# Mutating a nanobody against a bacterial PAS/PAC sensor protein

Target sequence: MMVNDQVMGSLIEQNPDAMIFADTDGKILVWNEAAQRVFGFTKDEAIGESLDIIIPEKLRGPHWRGYDEAIKNRGTKYLGKSMPTKAIHSEGSTIYVELGFSIVLDDKNEVMGVLSSARDITKRFKEERAKREKSK

Starting nanobody, numbered sequentially rather than by an antibody scheme: DVQLVESGGGVVQPGGSLRLSCVASGYTFSRFRFGWYRQAPGKEREKVAHIYKGGLTTYADSAKGRFTISRDESKNTVYLQMNSLRPEDTAAYYCRAWDSYTGEEYWGQGTLVTVSS

Co-folded model of the target and the binder:
């Protein structure tokens, strides 16, 4: 079977981790099924909105500085790395995700946007913090 | 069943203000997300503003800086404050309530806003 656009789309949509693609302005263009489960926004709610909708207000400044730096460099020093990151769920609660991301380039090496993957680690993160606090 | 009743529409001159209200009944208000949409004659219905449970608000580009959506849990009411109104804001405005988890969705009957000199 040849891999076509339908297969590629299904690989993103059905990925067990949240998959989010945003343009160079941070506007969400791709929001898969797992992104809805993790962050609570439906595709119709997220597409066209800023990544701000899932970023805690205090973290937006640092986030956008890092975003702009990654685009400027046409790459990221975080390729292949994952980072625990605080995020906001559509219901207003704080969640923690293990975030990975990469810069997506076109065939002329121009930046198309940023691909992000996220796995909900809220339960693990809170349990580890609780153990650390009680063991003192 | 949920019922949504809009009010506050009317005729106003350009530059004027109106506050729309949407009273929700027959359900638990806090479970739903809310939005205002509008439809001008011959046009498709379009988003104006959304408000989410955690206080996040999002706006269509045409509304940013002029319109403010808010909710009052004690009155089961969602508001749209519209300032600096323009003739192109003339439309029927609809309140929408939805629950993304269950797929439930409700619409009000609409309230007409006319902006003309």
């Amino acid at each position: 079977m040849m891999v076509n656009d339908q297969v590629m789309g299904s690989l993103i949509e059905q990925n067990p981790d949240a998959m989010i693609f945003a343009d160079t302005d941070g506007k969400i263009l791709v929001w898969n099924e797992a992104a809805q489960r993790v962050f609570g926004f439906t595709k119709d709610e997220a597409i066209g909105e800023s990544l701000d909708i899932i970023i805690p207000e205090k973290l937006r400044g640092p986030h956008w500085r890092g975003y702009d730096e990654a685009i400027k460099n046409r790459g990221t020093k975080y390729l292949g790395k994952s980072m625990p990151t605080k995020a906001i769920h559509s219901e207003g609660s704080t969640i923690y995700v293990e975030l990975g991301f990469s810069i997506v380039l076109d065939d002329k090496n121009e930046v198309m946007g940023v691909l992000s993957s996220a796995r909900d680690i809220t339960k693990r993160f809170k349990e580890e913090r609780a153990k650390r606090e009680k063991s003192k | 069943d949920v019922q949504l009743v809009e009010s506050g529409g009317g005729v106003v001159q350009p530059g004027g203000s109106l506050r729309l209200s949407c009273v929700a009944s027959g359900y638990t208000f806090s479970r739903f997300r809310f939005g205002w949409y509008r439809q001008a004659p011959g046009k498709e219905r379009e988003k104006v503003a959304h408000i989410y449970k955690g206080g996040l608000t999002t706006y269509a580009d045409s509304a940013k800086g002029r319109f403010t959506i808010s909710r009052d849990e004690s009155k089961n009411t969602v508001y749209l404050q519209m300032n600096s109104l323009r003739p192109e804001d003339t439309a029927a405005y609809y309140c929408r309530a939805w629950d993304s988890y269950t797929g439930e969705e409700y619409w009000g009957q609409g309230t007409l806003v006319t902006v003309s000199s």

The site is an acidic stretch of helix and loop, where the target's Glu45, Glu49 and Glu91 surround its hydrophobic Phe41. All structures and binding outcomes here are predictions, with no affinity measurements behind them. Every mutation is in the nanobody and is made on the current lead, initially the starting sequence.

## Mutant 1

Tyr52 in CDR2 packs against the target's Phe41 and Glu45. What does phenylalanine in place of Tyr52 do?

Predicted binding is greatly reduced, and no reliable pose emerges. Only a hydroxyl is removed, and the original contacts do not explain so large a loss.

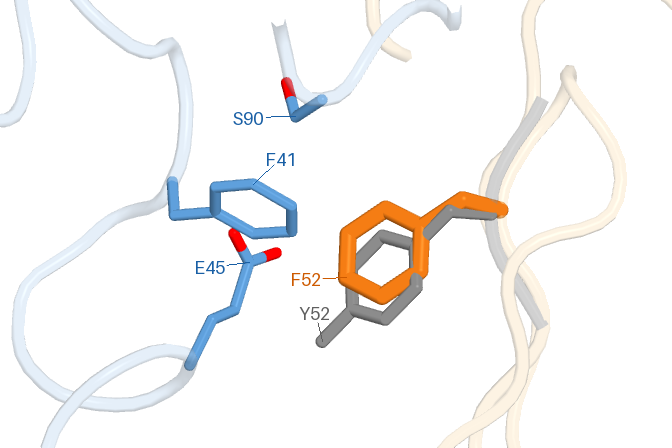
Phenylalanine in place of Tyr52, overlaid on the earlier pose near target Phe41, Glu45 and Ser90 (old side chain gray, new orange, target blue). Only one of the repeated predictions is pictured each time, with dashes for its possible hydrogen bonds; only those that persist from model to model count as bonds in the text.

## Mutant 2

What follows from tyrosine in place of Trp98, a CDR3 residue that packs and hydrogen-bonds with target Glu45?

The mutation is predicted to strengthen binding, and this becomes the current lead. Tyr98 rests on target Thr42. The nanobody's Arg96 gains a salt bridge to Glu45, and its Lys47 hydrogen-bonds to the target backbone at Asp44 and Glu45, though its Arg33 stops packing on Glu45. The smaller ring may let Arg96 reach the acid.

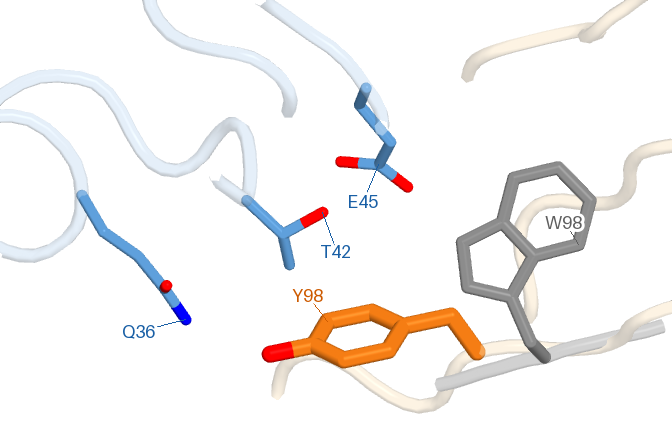
Tyrosine in place of Trp98, with target Gln36, Thr42 and Glu45.

## Mutant 3

Leu56 in CDR2 lies against target Phe41 and Ile53, while Tyr101 in CDR3 has no stable contact. How do isoleucine in place of Leu56 and leucine in place of Tyr101 fare?

The predicted effect is strongly negative, leaving the pose uncertain. Isoleucine branches nearer the backbone and may fit the hydrophobic patch poorly, but either mutation could be responsible.

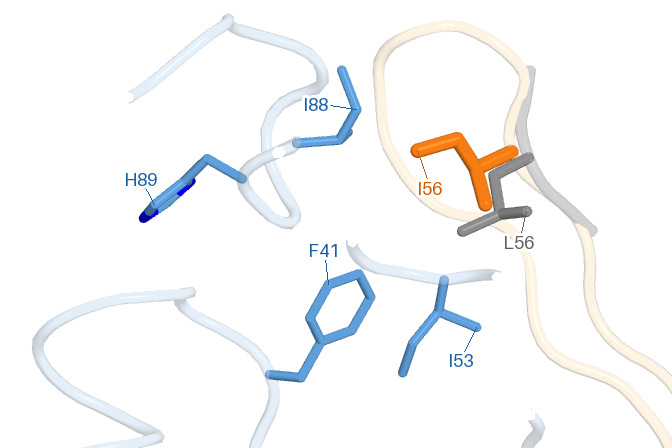
Isoleucine in place of Leu56, with target Phe41, Ile53, Ile88 and His89.

## Mutant 4

Tyr52 still sits on target Phe41 and Glu45, and Thr57 makes no lasting contact. What about phenylalanine in place of Tyr52 together with isoleucine in place of Thr57?

Predicted binding is improved, so both are kept. Phe52 preserves the packing, and Ile57 stays off the target. Mutant 1 had the same phenylalanine, so its effect appears to depend on context: Ile57, Tyr98 or both.

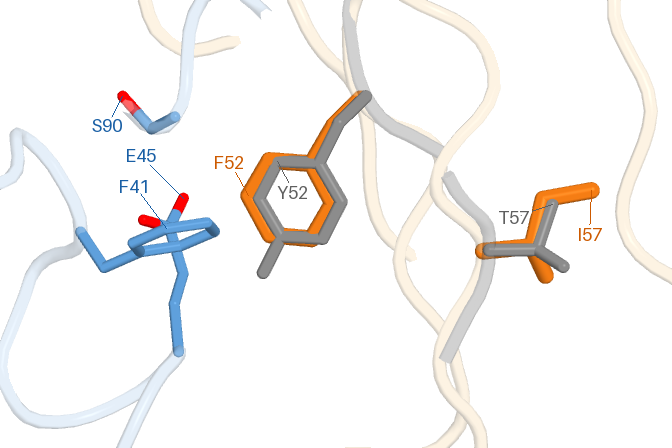
Phenylalanine in place of Tyr52 and isoleucine in place of Thr57, with target Phe41, Glu45 and Ser90.

## Mutant 5

Arg33 in CDR1 forms salt bridges with target Glu45 and Glu91 and hydrogen bonds with Ser90 and the Gly40 backbone. Phe52, Thr58 and Tyr98 pack on the target's Phe41 and Glu45, Glu49, and Thr42, respectively. What happens with threonine in place of Arg33, tyrosine in place of Phe52, lysine in place of Thr58 and histidine in place of Tyr98?

This mutant scores far below the current lead and docks differently. Thr33 grazes target Arg60, Tyr52 meets target Ile53, Lys58 bonds to the target's Ser90 backbone, and His98 rests on target Glu57. Losing the arginine's network is one plausible cause among four.

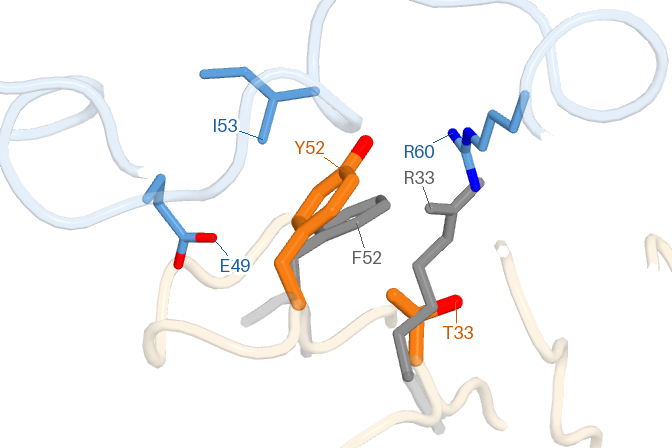
Threonine in place of Arg33 and tyrosine in place of Phe52, with the old binder overlaid on the new pose near target Glu49, Ile53 and Arg60.

## Mutant 6

In CDR2, Lys53 forms a salt bridge with target Glu91, which Gly54 only brushes; Thr28 and Asp99 have no steady partners. What comes of serine in place of Thr28, arginine in place of Lys53, asparagine in place of Gly54 and asparagine in place of Asp99?

The set is expected to help, and all four carry forward. Arg53 keeps the bridge and packs on Glu91, while Asn54 covers target Glu91 and Gly92. Ser28 and Asn99 remain out of contact, and Leu56 leaves target Ile53. Closer packing and one less negative charge may suit this acidic site, though no mutation is isolated.

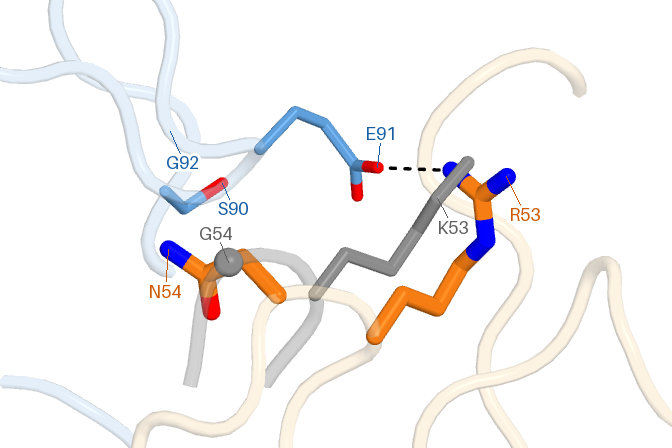
Arginine in place of Lys53 and asparagine in place of Gly54, with target Ser90, Glu91 and Gly92.

## Mutant 7

Arg96 now bonds to target Thr42 and Glu45, and Tyr98 hydrogen-bonds to target Gln36 while resting on Thr42. Tyr59 and Tyr101 skim target Glu49 and Glu91, respectively. What is the effect of arginine in place of Tyr59, leucine in place of Arg96, and phenylalanine in place of both Tyr98 and Tyr101?

They are predicted to weaken binding severely, with no dependable pose. Leu96 and Phe98 cannot make their predecessors' polar bonds, which may explain it.

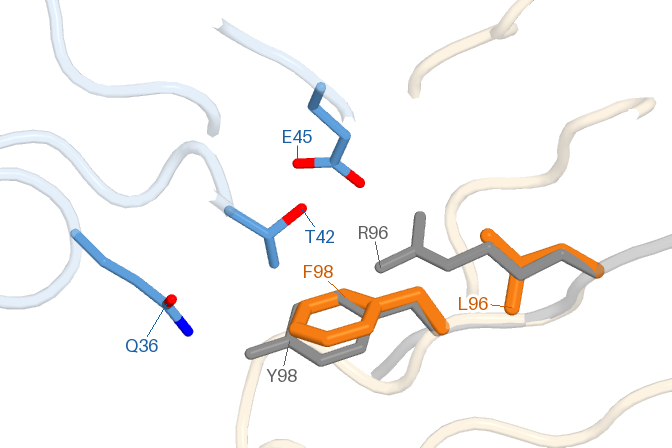
Phenylalanine in place of Tyr98 and leucine in place of Arg96, overlaid on the earlier pose near target Gln36, Thr42 and Glu45.

## Mutant 8

Phe52, Asn54, Thr58 and Arg96 together touch target Phe41, Thr42, Glu45, Glu49, Glu91 and Gly92. How does the design respond to tyrosine in place of Phe52, histidine in place of Asn54, isoleucine in place of Thr58 and aspartate in place of Arg96?

Predicted binding drops sharply and the pose is unresolved. Asp96 could repel target Glu45, although the other mutations may contribute.

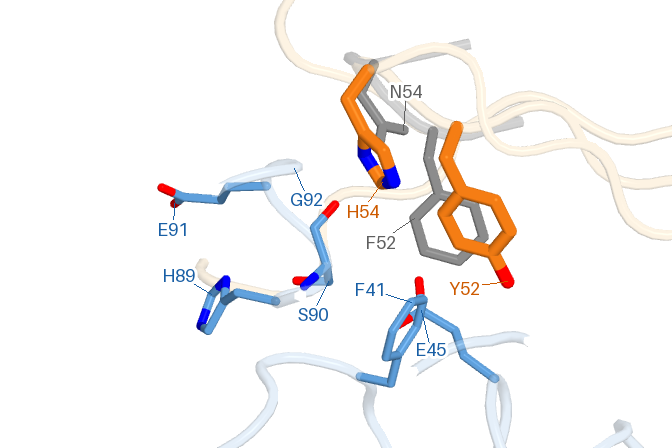
Histidine in place of Asn54 and tyrosine in place of Phe52, with target Phe41, Glu45, Glu91 and Gly92.

## Mutant 9

Ser100 in CDR3 packs and hydrogen-bonds with target Glu91, which Tyr101 just reaches. What do phenylalanine in place of Ser100 and serine in place of Tyr101 do?

Predicted binding is essentially unchanged, and neither is kept. Phe100 packs on target Gly40, His89 and Glu91, while Ser101 has no stable contact. The added packing may offset the lost hydrogen bonds from Ser100 to Glu91 and from Tyr98 to target Gln36.

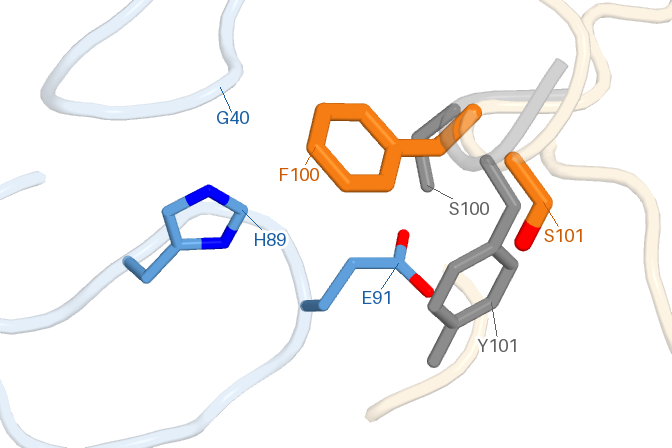
Phenylalanine in place of Ser100 and serine in place of Tyr101, with target Gly40, His89 and Glu91.

## Mutant 10

Arg33 links target Gly40, Glu45, Ser90 and Glu91. What does tyrosine in place of Arg33 bring?

It is expected to hurt badly, and no convincing pose remains. A neutral ring presumably cannot replace a positive group bridging two glutamates.

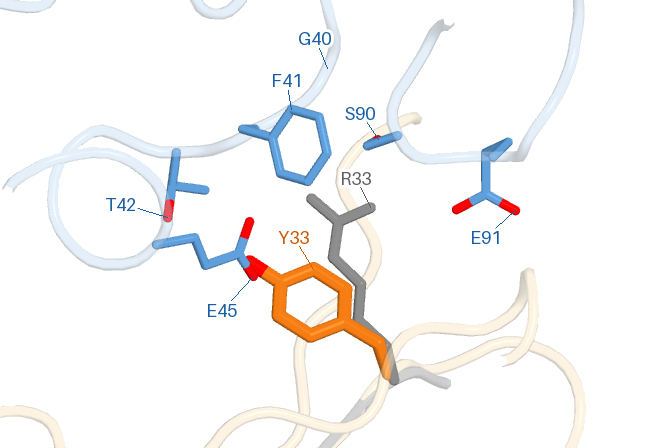
Tyrosine in place of Arg33, overlaid on the earlier pose near target Gly40, Glu45, Ser90 and Glu91.

## Mutant 11

How does valine in place of Arg53, which packs and pairs with target Glu91, compare?

It scores below the current lead. Val53 hardly reaches Glu91, though Arg33 regains packing on target Glu45. The lost salt bridge probably accounts for the decline.

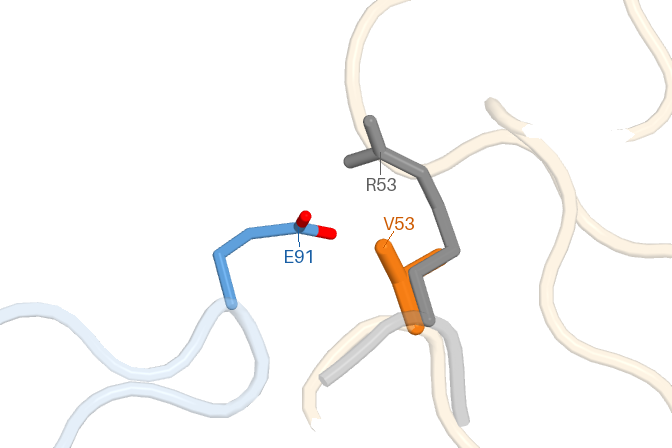
Valine in place of Arg53, with target Glu91.

## Mutant 12

Arg33 and Arg96 share target Glu45, while Arg33, Asn54 and, faintly, Tyr101 touch target Glu91. What results from histidine in place of Arg33, lysine in place of both Asn54 and Arg96, and arginine in place of Tyr101?

The predicted effect is heavily negative, without a trustworthy pose. Net positive charge rises, suggesting that the placement and shape of charged groups matter more than their total.

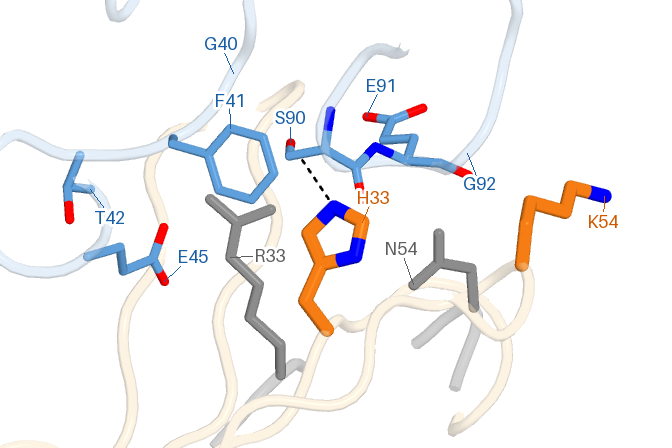
Histidine in place of Arg33 and lysine in place of Asn54, with target Gly40, Glu45, Ser90, Glu91 and Gly92.

## Mutant 13

Phe52 lies on target Phe41 and Glu45. What about histidine in place of Phe52?

Predicted binding is much reduced, with no clear pose. The smaller, more polar ring may cover Phe41 less well than the six-membered rings do.

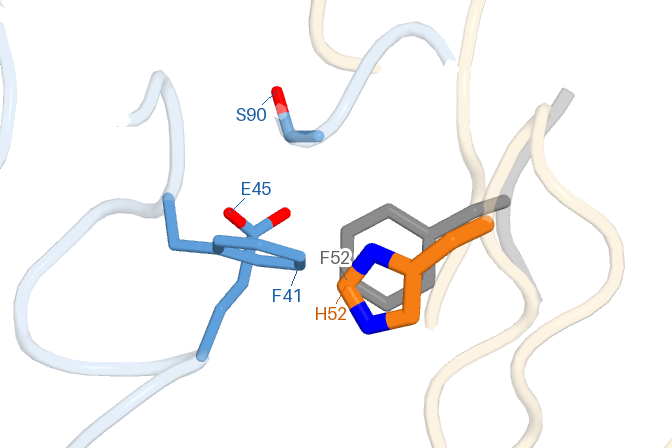
Histidine in place of Phe52, with target Phe41, Glu45 and Ser90.

## Mutant 14

Arg96 hydrogen-bonds to target Thr42 and forms a salt bridge with Glu45. What does glutamine in place of Arg96 do?

This mutant scores far below the current lead. Gln96 holds no steady contact, probably because it lacks arginine's reach and charge.

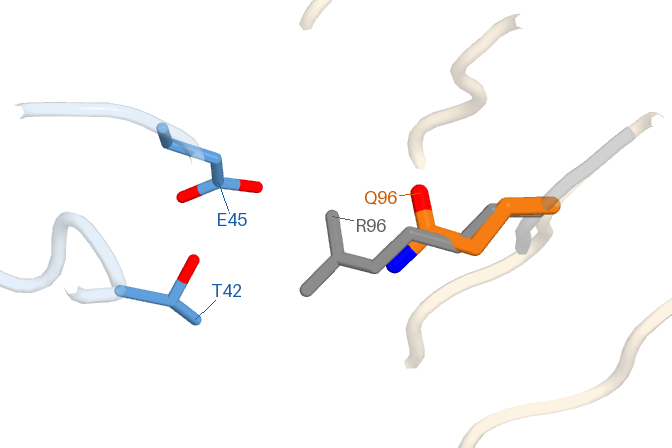
Glutamine in place of Arg96, with target Thr42 and Glu45.

## Mutant 15

Both Arg33 and Ser100 engage target Glu91, with Arg33 also holding Gly40, Glu45 and Ser90. What happens with glutamine in place of Arg33 and arginine in place of Ser100?

The pair is predicted to weaken binding greatly, and no firm pose is found. An arginine at 100 apparently cannot stand in for the one at 33, and may itself interfere.

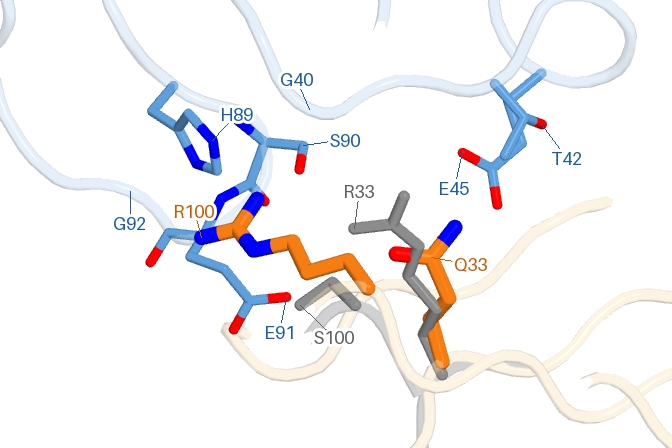
Arginine in place of Ser100 and glutamine in place of Arg33, overlaid on the earlier pose near target Gly40, Glu45, Ser90 and Glu91.

## Mutant 16

Tyr98 hydrogen-bonds to target Gln36 and rests on Thr42. How does histidine in place of Tyr98 fare?

The predicted effect is strongly negative. His98 only grazes target Thr42 and Glu45, and seems too short to reach Gln36.

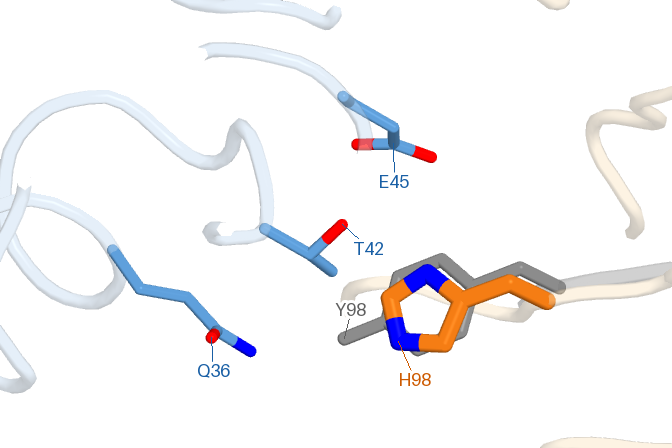
Histidine in place of Tyr98, with target Gln36, Thr42 and Glu45.

## What the target wants

Mutant 6 is the best design, with predicted binding far above the start and a moderately confident modelled interface.

Final sequence: DVQLVESGGGVVQPGGSLRLSCVASGYSFSRFRFGWYRQAPGKEREKVAHIFRNGLITYADSAKGRFTISRDESKNTVYLQMNSLRPEDTAAYYCRAYNSYTGEEYWGQGTLVTVSS

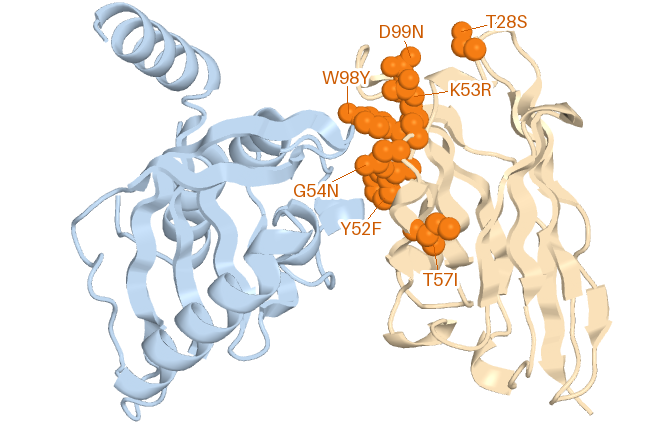
The final complex, with the target pale blue, the nanobody pale orange and side chains that differ from the start as orange spheres.

The predictions favor arginines at nanobody positions 33, 53 and 96, facing target Glu45 and Glu91. In the framework, Lys47 pairs with target Glu49 and Asp61 with target Lys27, though neither was varied. Target Phe41 is covered by Leu56 and a six-membered aromatic ring at 52, with phenylalanine favored only in the context of Ile57 and Tyr98. At 98, tyrosine is preferred to both tryptophan and histidine. Asn54 adds packing beside target Glu91, and positions 100 and 101 accept at least one paired change.

The predictions argue against replacing Arg33 or Arg96, putting valine at 53 or histidine at 52 or 98, and relying on positive charge elsewhere to make up for a lost salt bridge.